# Fitting a helical minibinder to a lactose/cellobiose transporter subunit

The chemical problem at this site is a long helical surface of mixed character. Leucines, isoleucines, methionines and phenylalanines lie alongside acidic, basic and neutral polar side chains, so a binder has to cover the greasy parts while accommodating the polar ones. The target is the PTS lactose/cellobiose transporter subunit IIA from Bacillota, and the binder is a two-helix design of 68 residues.

Target sequence: MEGIELIAFDIISNVGMAKSLAVEALRDVREGKYDEAEKKMNEASECLVKGHHAHTSLIQKEAAGEKVEFSLIIMHAEDQMMAAETIKSLIEEMIEMFKQLNDK

Starting binder: SEIKKPAKKLKKIIKPLIKQQEIFKEIIKKHGKDFSESLRKFMDKQFKEQIEILEYLDDVLKEVIKNQ

In silico complex, binder last:
């Protein structure tokens, strides 16, 4: 796996973990398991940070004068990173909705 | 109820995201023929899982709206 592909893989796997943790947190809230959900959402945030750090390495390569060639796998990694941020935000809003529903 | 209106707003956000992901999946499929088989399978898996997550969220919100 080449250097750019390795960076893209690192982004995709970290943000994929974040998405999985956020979905499980939503399921925890629907079952009334609020402490478990909060822990998973914090872990999801940590995974997103790791994805952003891997992405930053591409920006640093270009700023240092390295030629960063555009590729479909980098585009895929960027897309998956932004999607994971969006999904986590949607789940955060849904968690608050279910807390309100469960408070009945 | 006061939950129904926010749930409808969130659903309106999800639907275009699913369409966007399907378009990106097709772009990768058409233009990624030089990728290794394992890399293609990995990328396809990520799109499929993401669309499944978005569909799950949409279904959950649909159920909330129906029951309110």
């Amino acid at each position: 796996m080449e250097g750019i592909e390795l960076i893209a893989f690192d982004i995709i796997s970290n943000v994929g973990m974040a998405k999985s943790l956020a979905v499980e947190a939503l399921r925890d809230v629907r079952e009334g398991k609020y402490d478990e959900a909060e822990k998973k959402m914090n872990e999801a945030s940590e995974c997103l940070v790791k994805g952003h750090h891997a992405h930053t390495s591409l920006i640093q390569k270009e700023a240092a004068g390295e030629k960063v060639e555009f590729s479909l796998i980098i585009m895929h990694a960027e897309d998956q990173m932004m999607a994971a941020e969006t999904i986590k935000s949607l789940i955060e809003e849904m968690i608050e909705m279910f807390k309100q529903l469960n408070d009945k | 109820s006061e939950i129904k209106k926010p749930a409808k707003k969130l659903k309106k956000i999800i639907k275009p995201l699913i369409k966007q992901q399907e378009i990106f999946k097709e772009i990768i499929k058409k233009h990624g023929k030089d990728f290794s088989e394992s890399l293609r399978k990995f990328m396809d898996k990520q799109f499929k899982e993401q669309i499944e997550i978005l569909e799950y969220l949409d279904d959950v919100l649909k159920e909330v709206i129906k029951n309110q």

All structures and binding effects described here come from computation, not laboratory measurement. Each variant is compared with the template, meaning the best design so far, and its changes are carried forward only if it becomes the new template.

## 1. I3W and L57H

Against the starting template, I3W with L57H is predicted to bind far more weakly. Binder I3 normally rests on target M97, Q100 and L101, and binder L57 on target I91 and M94. The variant has no reliable pose, so its new contacts cannot be read. Either the bulky indole or the polar imidazole could be responsible.

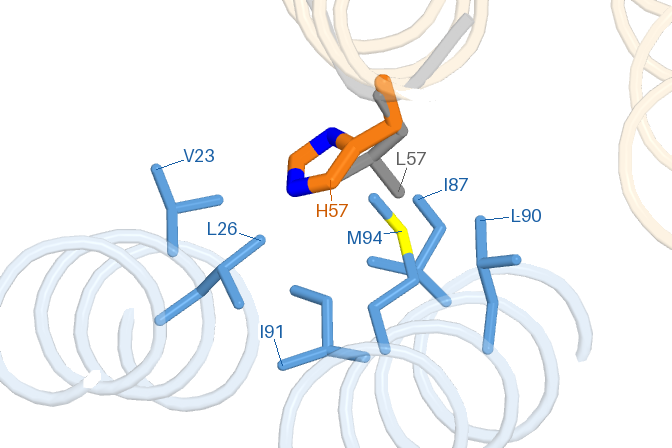
L57H near target I87, L90, I91 and M94, with the old side chain gray, the new one orange and target residues blue. Throughout, dashed lines are the polar contacts of just the one model drawn; only those that persist from model to model count as bonds in the text.

## 2. Q46N

With Q46N, the binder is predicted to grip the target better. The glutamine in helix 2 lies against target I12, whereas the asparagine hydrogen-bonds to target H76. Shortening the side chain by one methylene apparently brings the amide to a polar partner. This becomes the template.

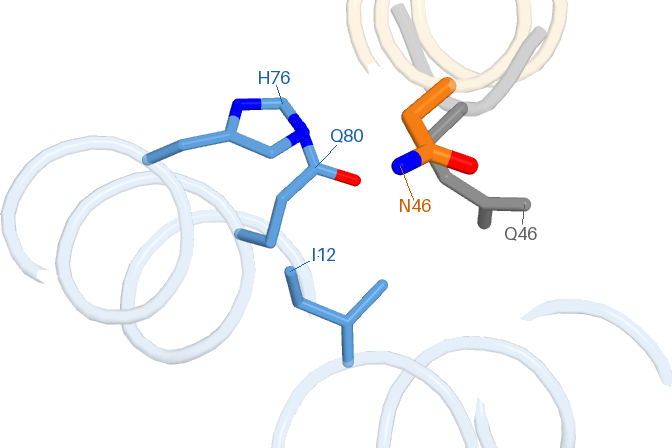
Q46N with target I12, H76 and Q80.

## 3. L10K and Q21N

Applied to the template, L10K with Q21N strongly disfavors predicted binding. In helix 1, L10 leans on target E93, but lysine finds no lasting partner despite its complementary charge. Q21 hydrogen-bonds to target D79, while N21 only grazes target D10 and S13. The whole binder shifts, and its L61 and V64 lose target M97 and L101, respectively.

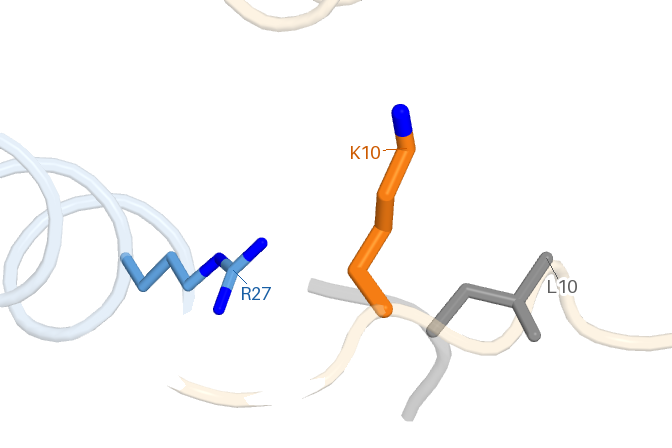
L10K with target R27, the old binder superposed on the new pose.

## 4. H31R

H31R leaves predicted binding where it was. Neither side chain at this helix 1 position makes a persistent target contact, which probably explains the indifference.

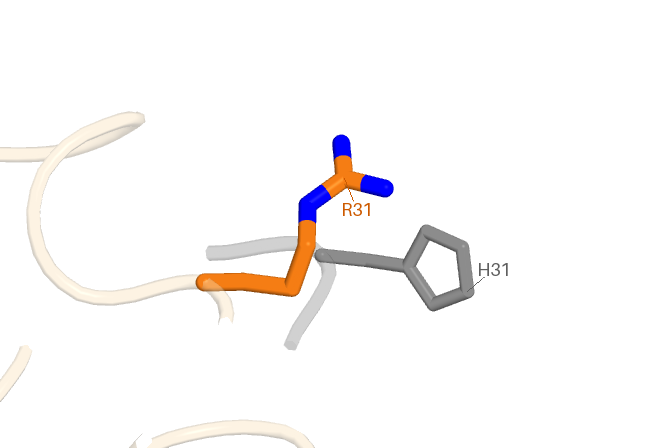
H31R, with no target residue near enough to draw.

## 5. F42Y

F42Y gives no real change in predicted binding. Both rings sit on target F9, I12 and I73, although binder I13 slips off target L90. The patch seems to accept the hydroxyl without rewarding it.

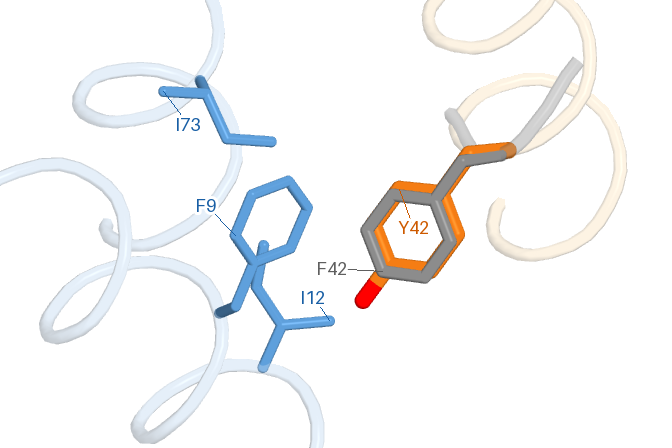
F42Y with target F9, I12 and I73.

## 6. I3V, M43F, N46L and V60T

Against the template, I3V, M43F, N46L and V60T together are predicted to be weaker. V3 loses target Q100, and T60 loses target R30. F43 stays on target H76 but trades L72 and I73 for I12 and A77. L46 reaches target I12 and Q80 but cannot hydrogen-bond to H76, and binder Q21 also loses its bond to target D79. The missing polar contacts are a plausible cost, though no single change can be blamed.

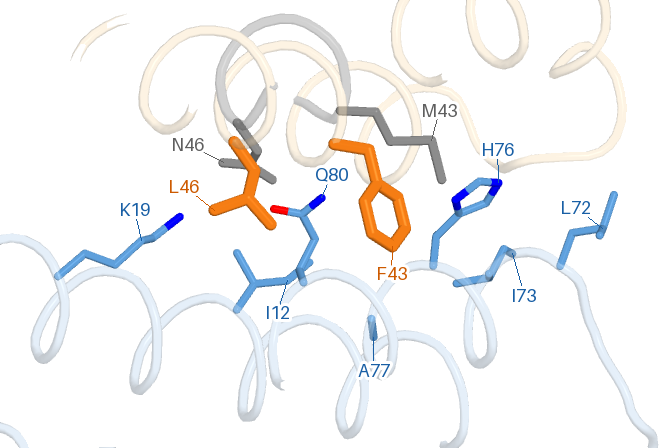
M43F and N46L with target I12, L72, I73, H76 and Q80.

## 7. F35H and V64I

With F35H and V64I, the modelled grip improves, and this becomes the template. In the loop, histidine keeps phenylalanine's contact with target L72. I64 holds target F98 but gives up L101. Elsewhere, binder L10 moves from target E93 to M97, and binder Y56 and L57 gain target L26 and L90, respectively, while binder I13 leaves L90. The benefit may lie in this resettled packing, since neither changed residue gains a partner.

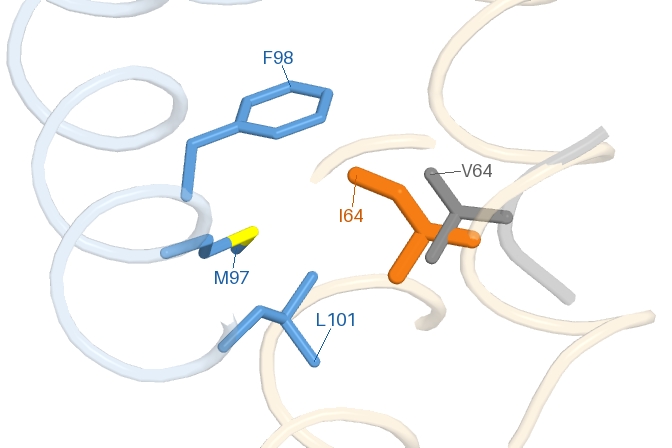
V64I with target M97, F98 and L101.

## 8. P6E

Applied to the template, P6E is predicted to be binding-neutral. Proline only brushes target M97, while glutamate settles against it, presumably through its methylenes. Binder I3 loses M97 and binder Y56 loses target L26, so gains and losses may cancel.

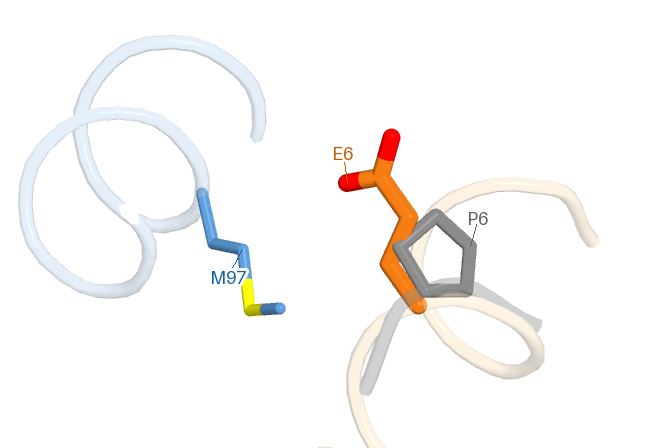
P6E with target M97.

## 9. L57K and L61K

L57K with L61K severely impairs predicted binding. These helix 2 leucines cover target L90, I91 and M94 between them, and with lysines there is no dependable pose. The likely reason is the cost of burying charges against a nonpolar surface. Position 57 has now been polar in two variants that lose their pose, though never as the only change.

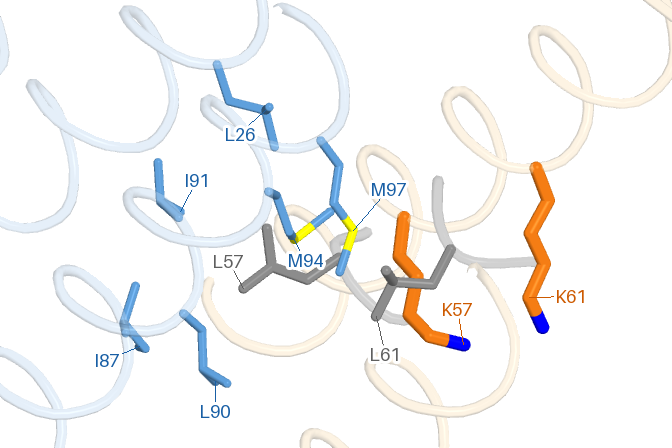
L57K and L61K laid onto the earlier design's pose, with target L90, I91, M94 and M97.

## 10. E49D

E49D brings no change in expected binding. Neither acid at this helix 2 position engages the target steadily, so the length of the side chain seems unimportant.

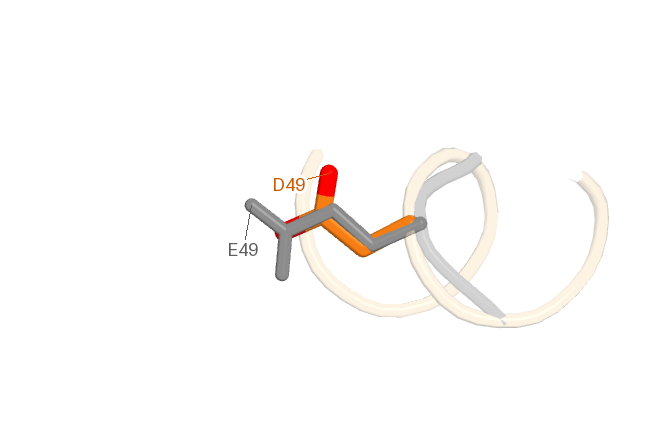
E49D, with no target residue within drawing range.

## 11. L57M

Against the template, L57M is predicted to be equivalent. Methionine covers the same target L90, I91 and M94, while binder I13 replaces I14 on L90 and binder Q50 loses target A83. Position 57 appears to need nonpolar bulk more than leucine's exact shape.

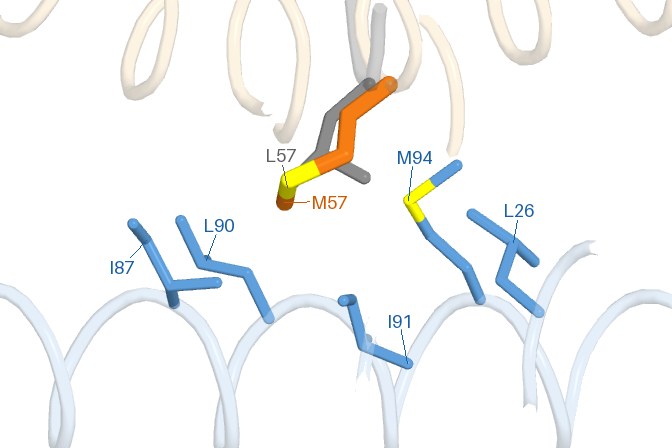
L57M with target L90, I91 and M94.

## 12. I14V, Q21N, E37P and I53V

With I14V, Q21N, E37P and I53V, the binder is expected to hold on about as well. The smaller valines preserve the isoleucines' contacts, V14 with target L90 and V53 with target V23 and I87. Position 37 stays clear of the target. N21 loses the hydrogen bond to target D79, where binder F47 takes over the packing from F24. That bond thus looks dispensable here, which casts suspicion on L10K in variant 3 without isolating it.

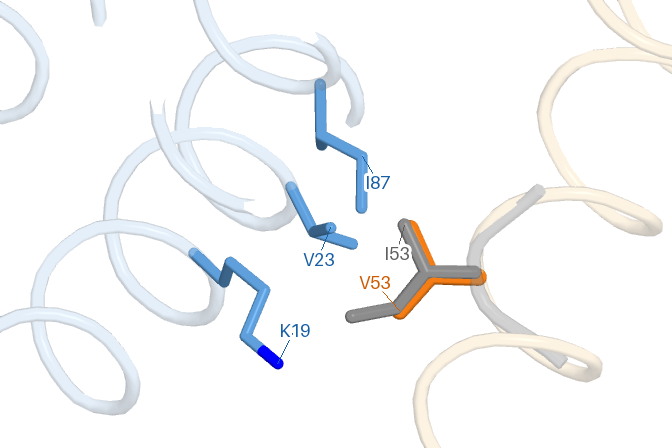
I53V with target K19, V23 and I87.

## 13. L61F

Applied to the template, L61F is neutral for computed binding. The ring keeps target M94 and adds L90, but binder I14 loses L90, and binder L10 moves from target M97 to E93. The larger hydrophobe seems mainly to redistribute the packing.

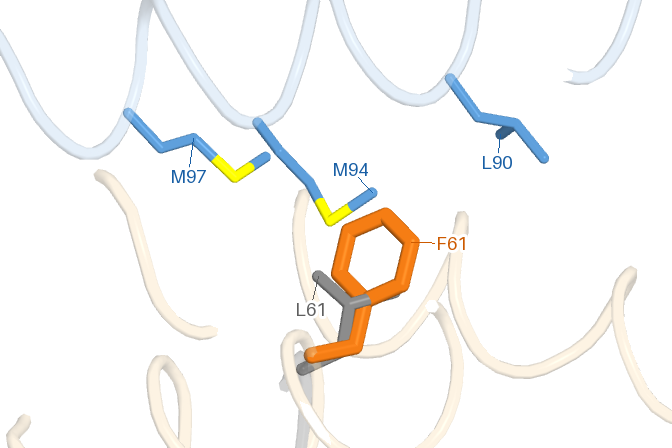
L61F with target L90, M94 and M97.

## 14. P6M and L10A

P6M with L10A does not move predicted binding. Alanine barely reaches target M97, where leucine packed, while M6 makes fuller contact with it than proline did. Methionine may be compensating, but either way leucine at position 10 is not indispensable.

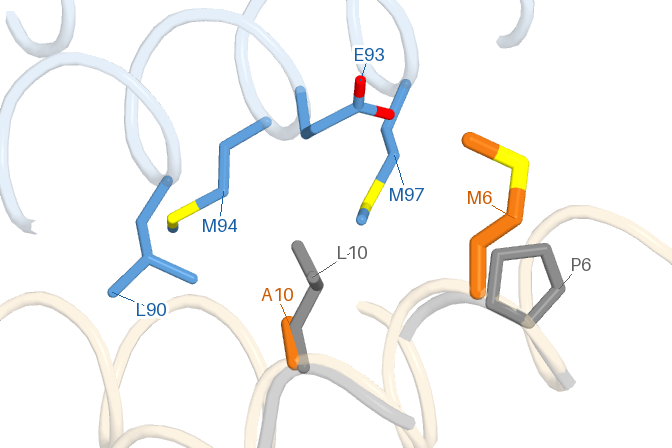
L10A and P6M with target L90, E93, M94 and M97.

## 15. F24Y, F42V, E63R and Q68W

F24Y, F42V, E63R and Q68W make a much worse predicted binder. Y24 stays on target D79, and W68 rests on target L101, which glutamine only skimmed. V42, however, keeps target F9 and loses I12, and R63 replaces a salt bridge to target R30 with a neighboring like charge. The charge reversal and the smaller hydrophobe are the natural suspects, though their effects cannot be separated.

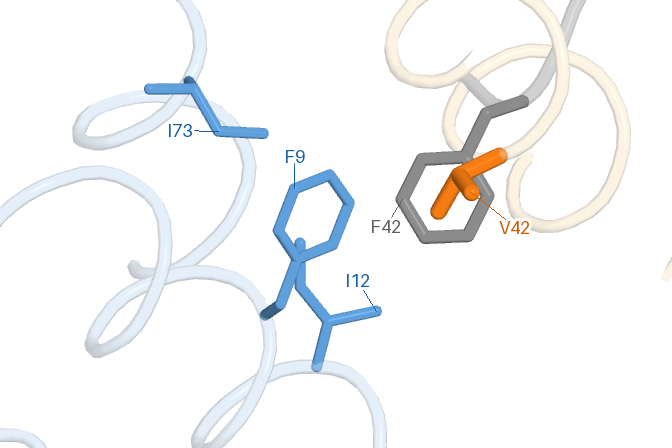
F42V with target F9, I12 and I73.

## 16. P6E, I28F, H31R and Q50D

Against the template, P6E, I28F, H31R and Q50D together are predicted to be stronger, and all four are carried forward. Q50 hydrogen-bonds to target K19 and touches A83. D50 instead forms a salt bridge with K19 and a hydrogen bond to target Q80, despite lying near the acidic target D79.

F28 extends isoleucine's contact with target L72 to M75 and H76. R31 now reaches L72 as well, and E6 lies on target M97. Since P6E and H31R were each neutral on earlier templates, positions 28 and 50 are the likelier contributors.

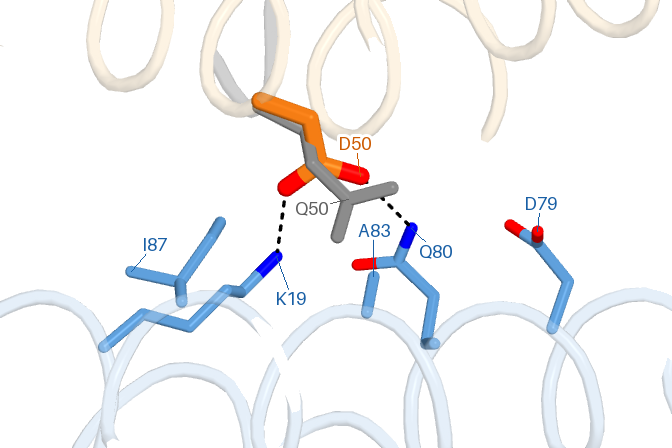
Q50D with target K19, D79, Q80, A83 and I87.

## 17. M43S and D50S

With M43S and D50S, the predicted grip weakens. S43 keeps target H76 but loses methionine's contact with L72. S50 hydrogen-bonds to target K19 and Q80 but cannot form a salt bridge, and binder N46 loses its bond to H76. Both packing and electrostatics may contribute.

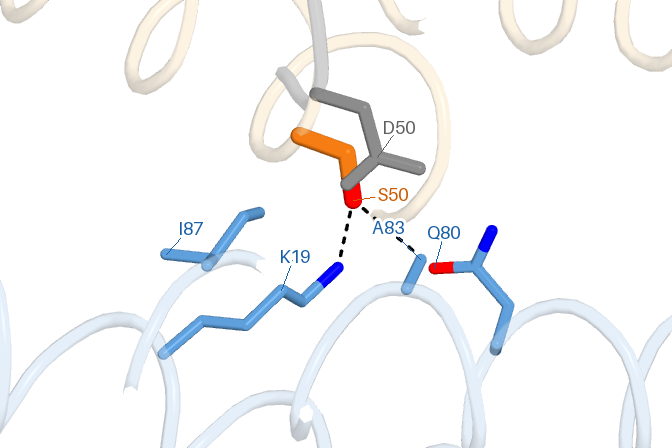
D50S with target K19, Q80, A83 and I87.

## 18. D50N

Applied alone to the template, D50N disfavors predicted binding. Asparagine is nearly the same shape as aspartate and hydrogen-bonds to target K19 and Q80, but carries no charge. Binder Q21, F28 and R31 also lose target D79, M75 and L72, respectively. The result suggests that pairing with K19 outweighs any repulsion from D79, consistent with glutamine and serine also appearing in lower-ranked designs.

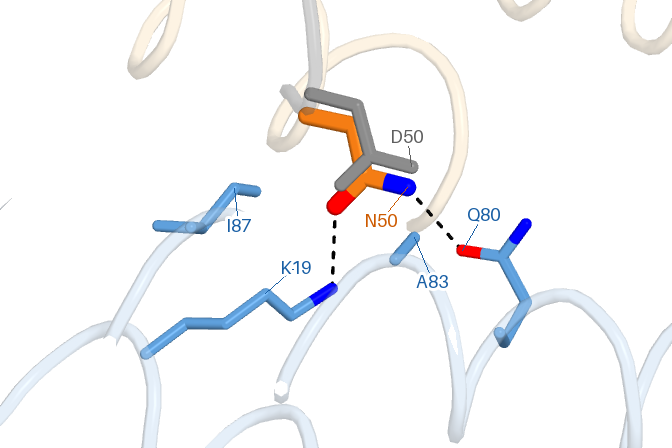
D50N with target K19, Q80, A83 and I87.

## 19. A7N, L10V, L39Y and L61K

A7N, L10V, L39Y and L61K together sharply impair predicted binding. Y39 keeps leucine's contact with target I73 and adds M1, E5 and A8. But N7 and V10 now only graze target M97, and K61 scarcely meets target M94, where leucine covered both methionines. Uncovering this nonpolar patch probably costs more than the tyrosine can return.

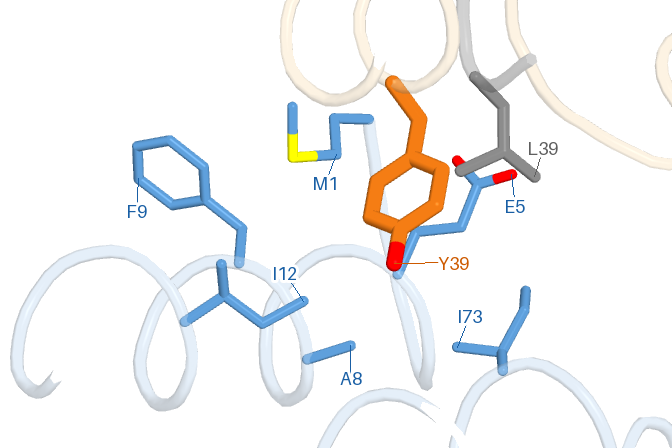
L39Y with target M1, E5, A8, F9, I12 and I73.

## What the target asks of a binder

The best design overall is variant 16, which carries P6E, I28F, H31R, F35H, Q46N, Q50D and V64I. It is predicted to bind far better than the start, with a confidently modelled interface.

Final binder: SEIKKEAKKLKKIIKPLIKQQEIFKEIFKKRGKDHSESLRKFMDKNFKEDIEILEYLDDVLKEIIKNQ

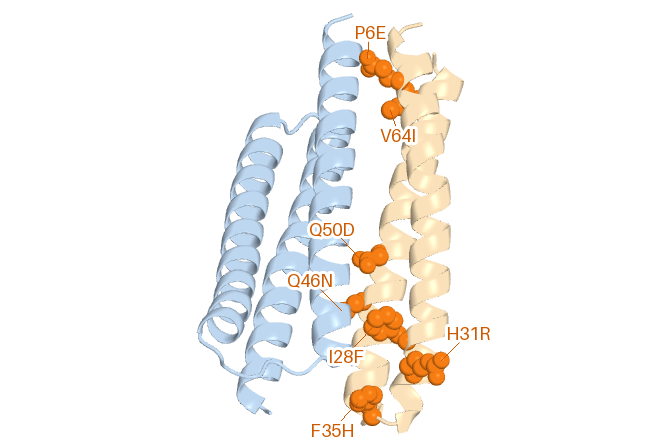
The final complex, with the target pale blue, the binder pale orange and side chains that differ from the start as orange spheres.

The predictions favor nonpolar cover over the target helix running from I87 to L101, supplied by binder positions 53, 54, 57, 60, 61 and 64, with help from 3, 7, 10 and 14. Shape is negotiable, as methionine at 57 and phenylalanine at 61 show. At the other end, they favor an aromatic ring at binder 42 on target F9, I12 and I73, with binder F28 and M43 around target L72 and H76, although the evidence for the last two comes from combined changes.

The clearest polar preferences are asparagine at binder 46, hydrogen-bonded to target H76, and aspartate at binder 50, paired with target K19. An acid at binder 63, facing target R30, also looks worth keeping.

The modelled results argue against removing the charge at binder 50. Less directly, they argue against a positive charge at 63, lysine at 10 or 61, and lysine or histidine at 57, all of which appear only in variants predicted to bind far worse.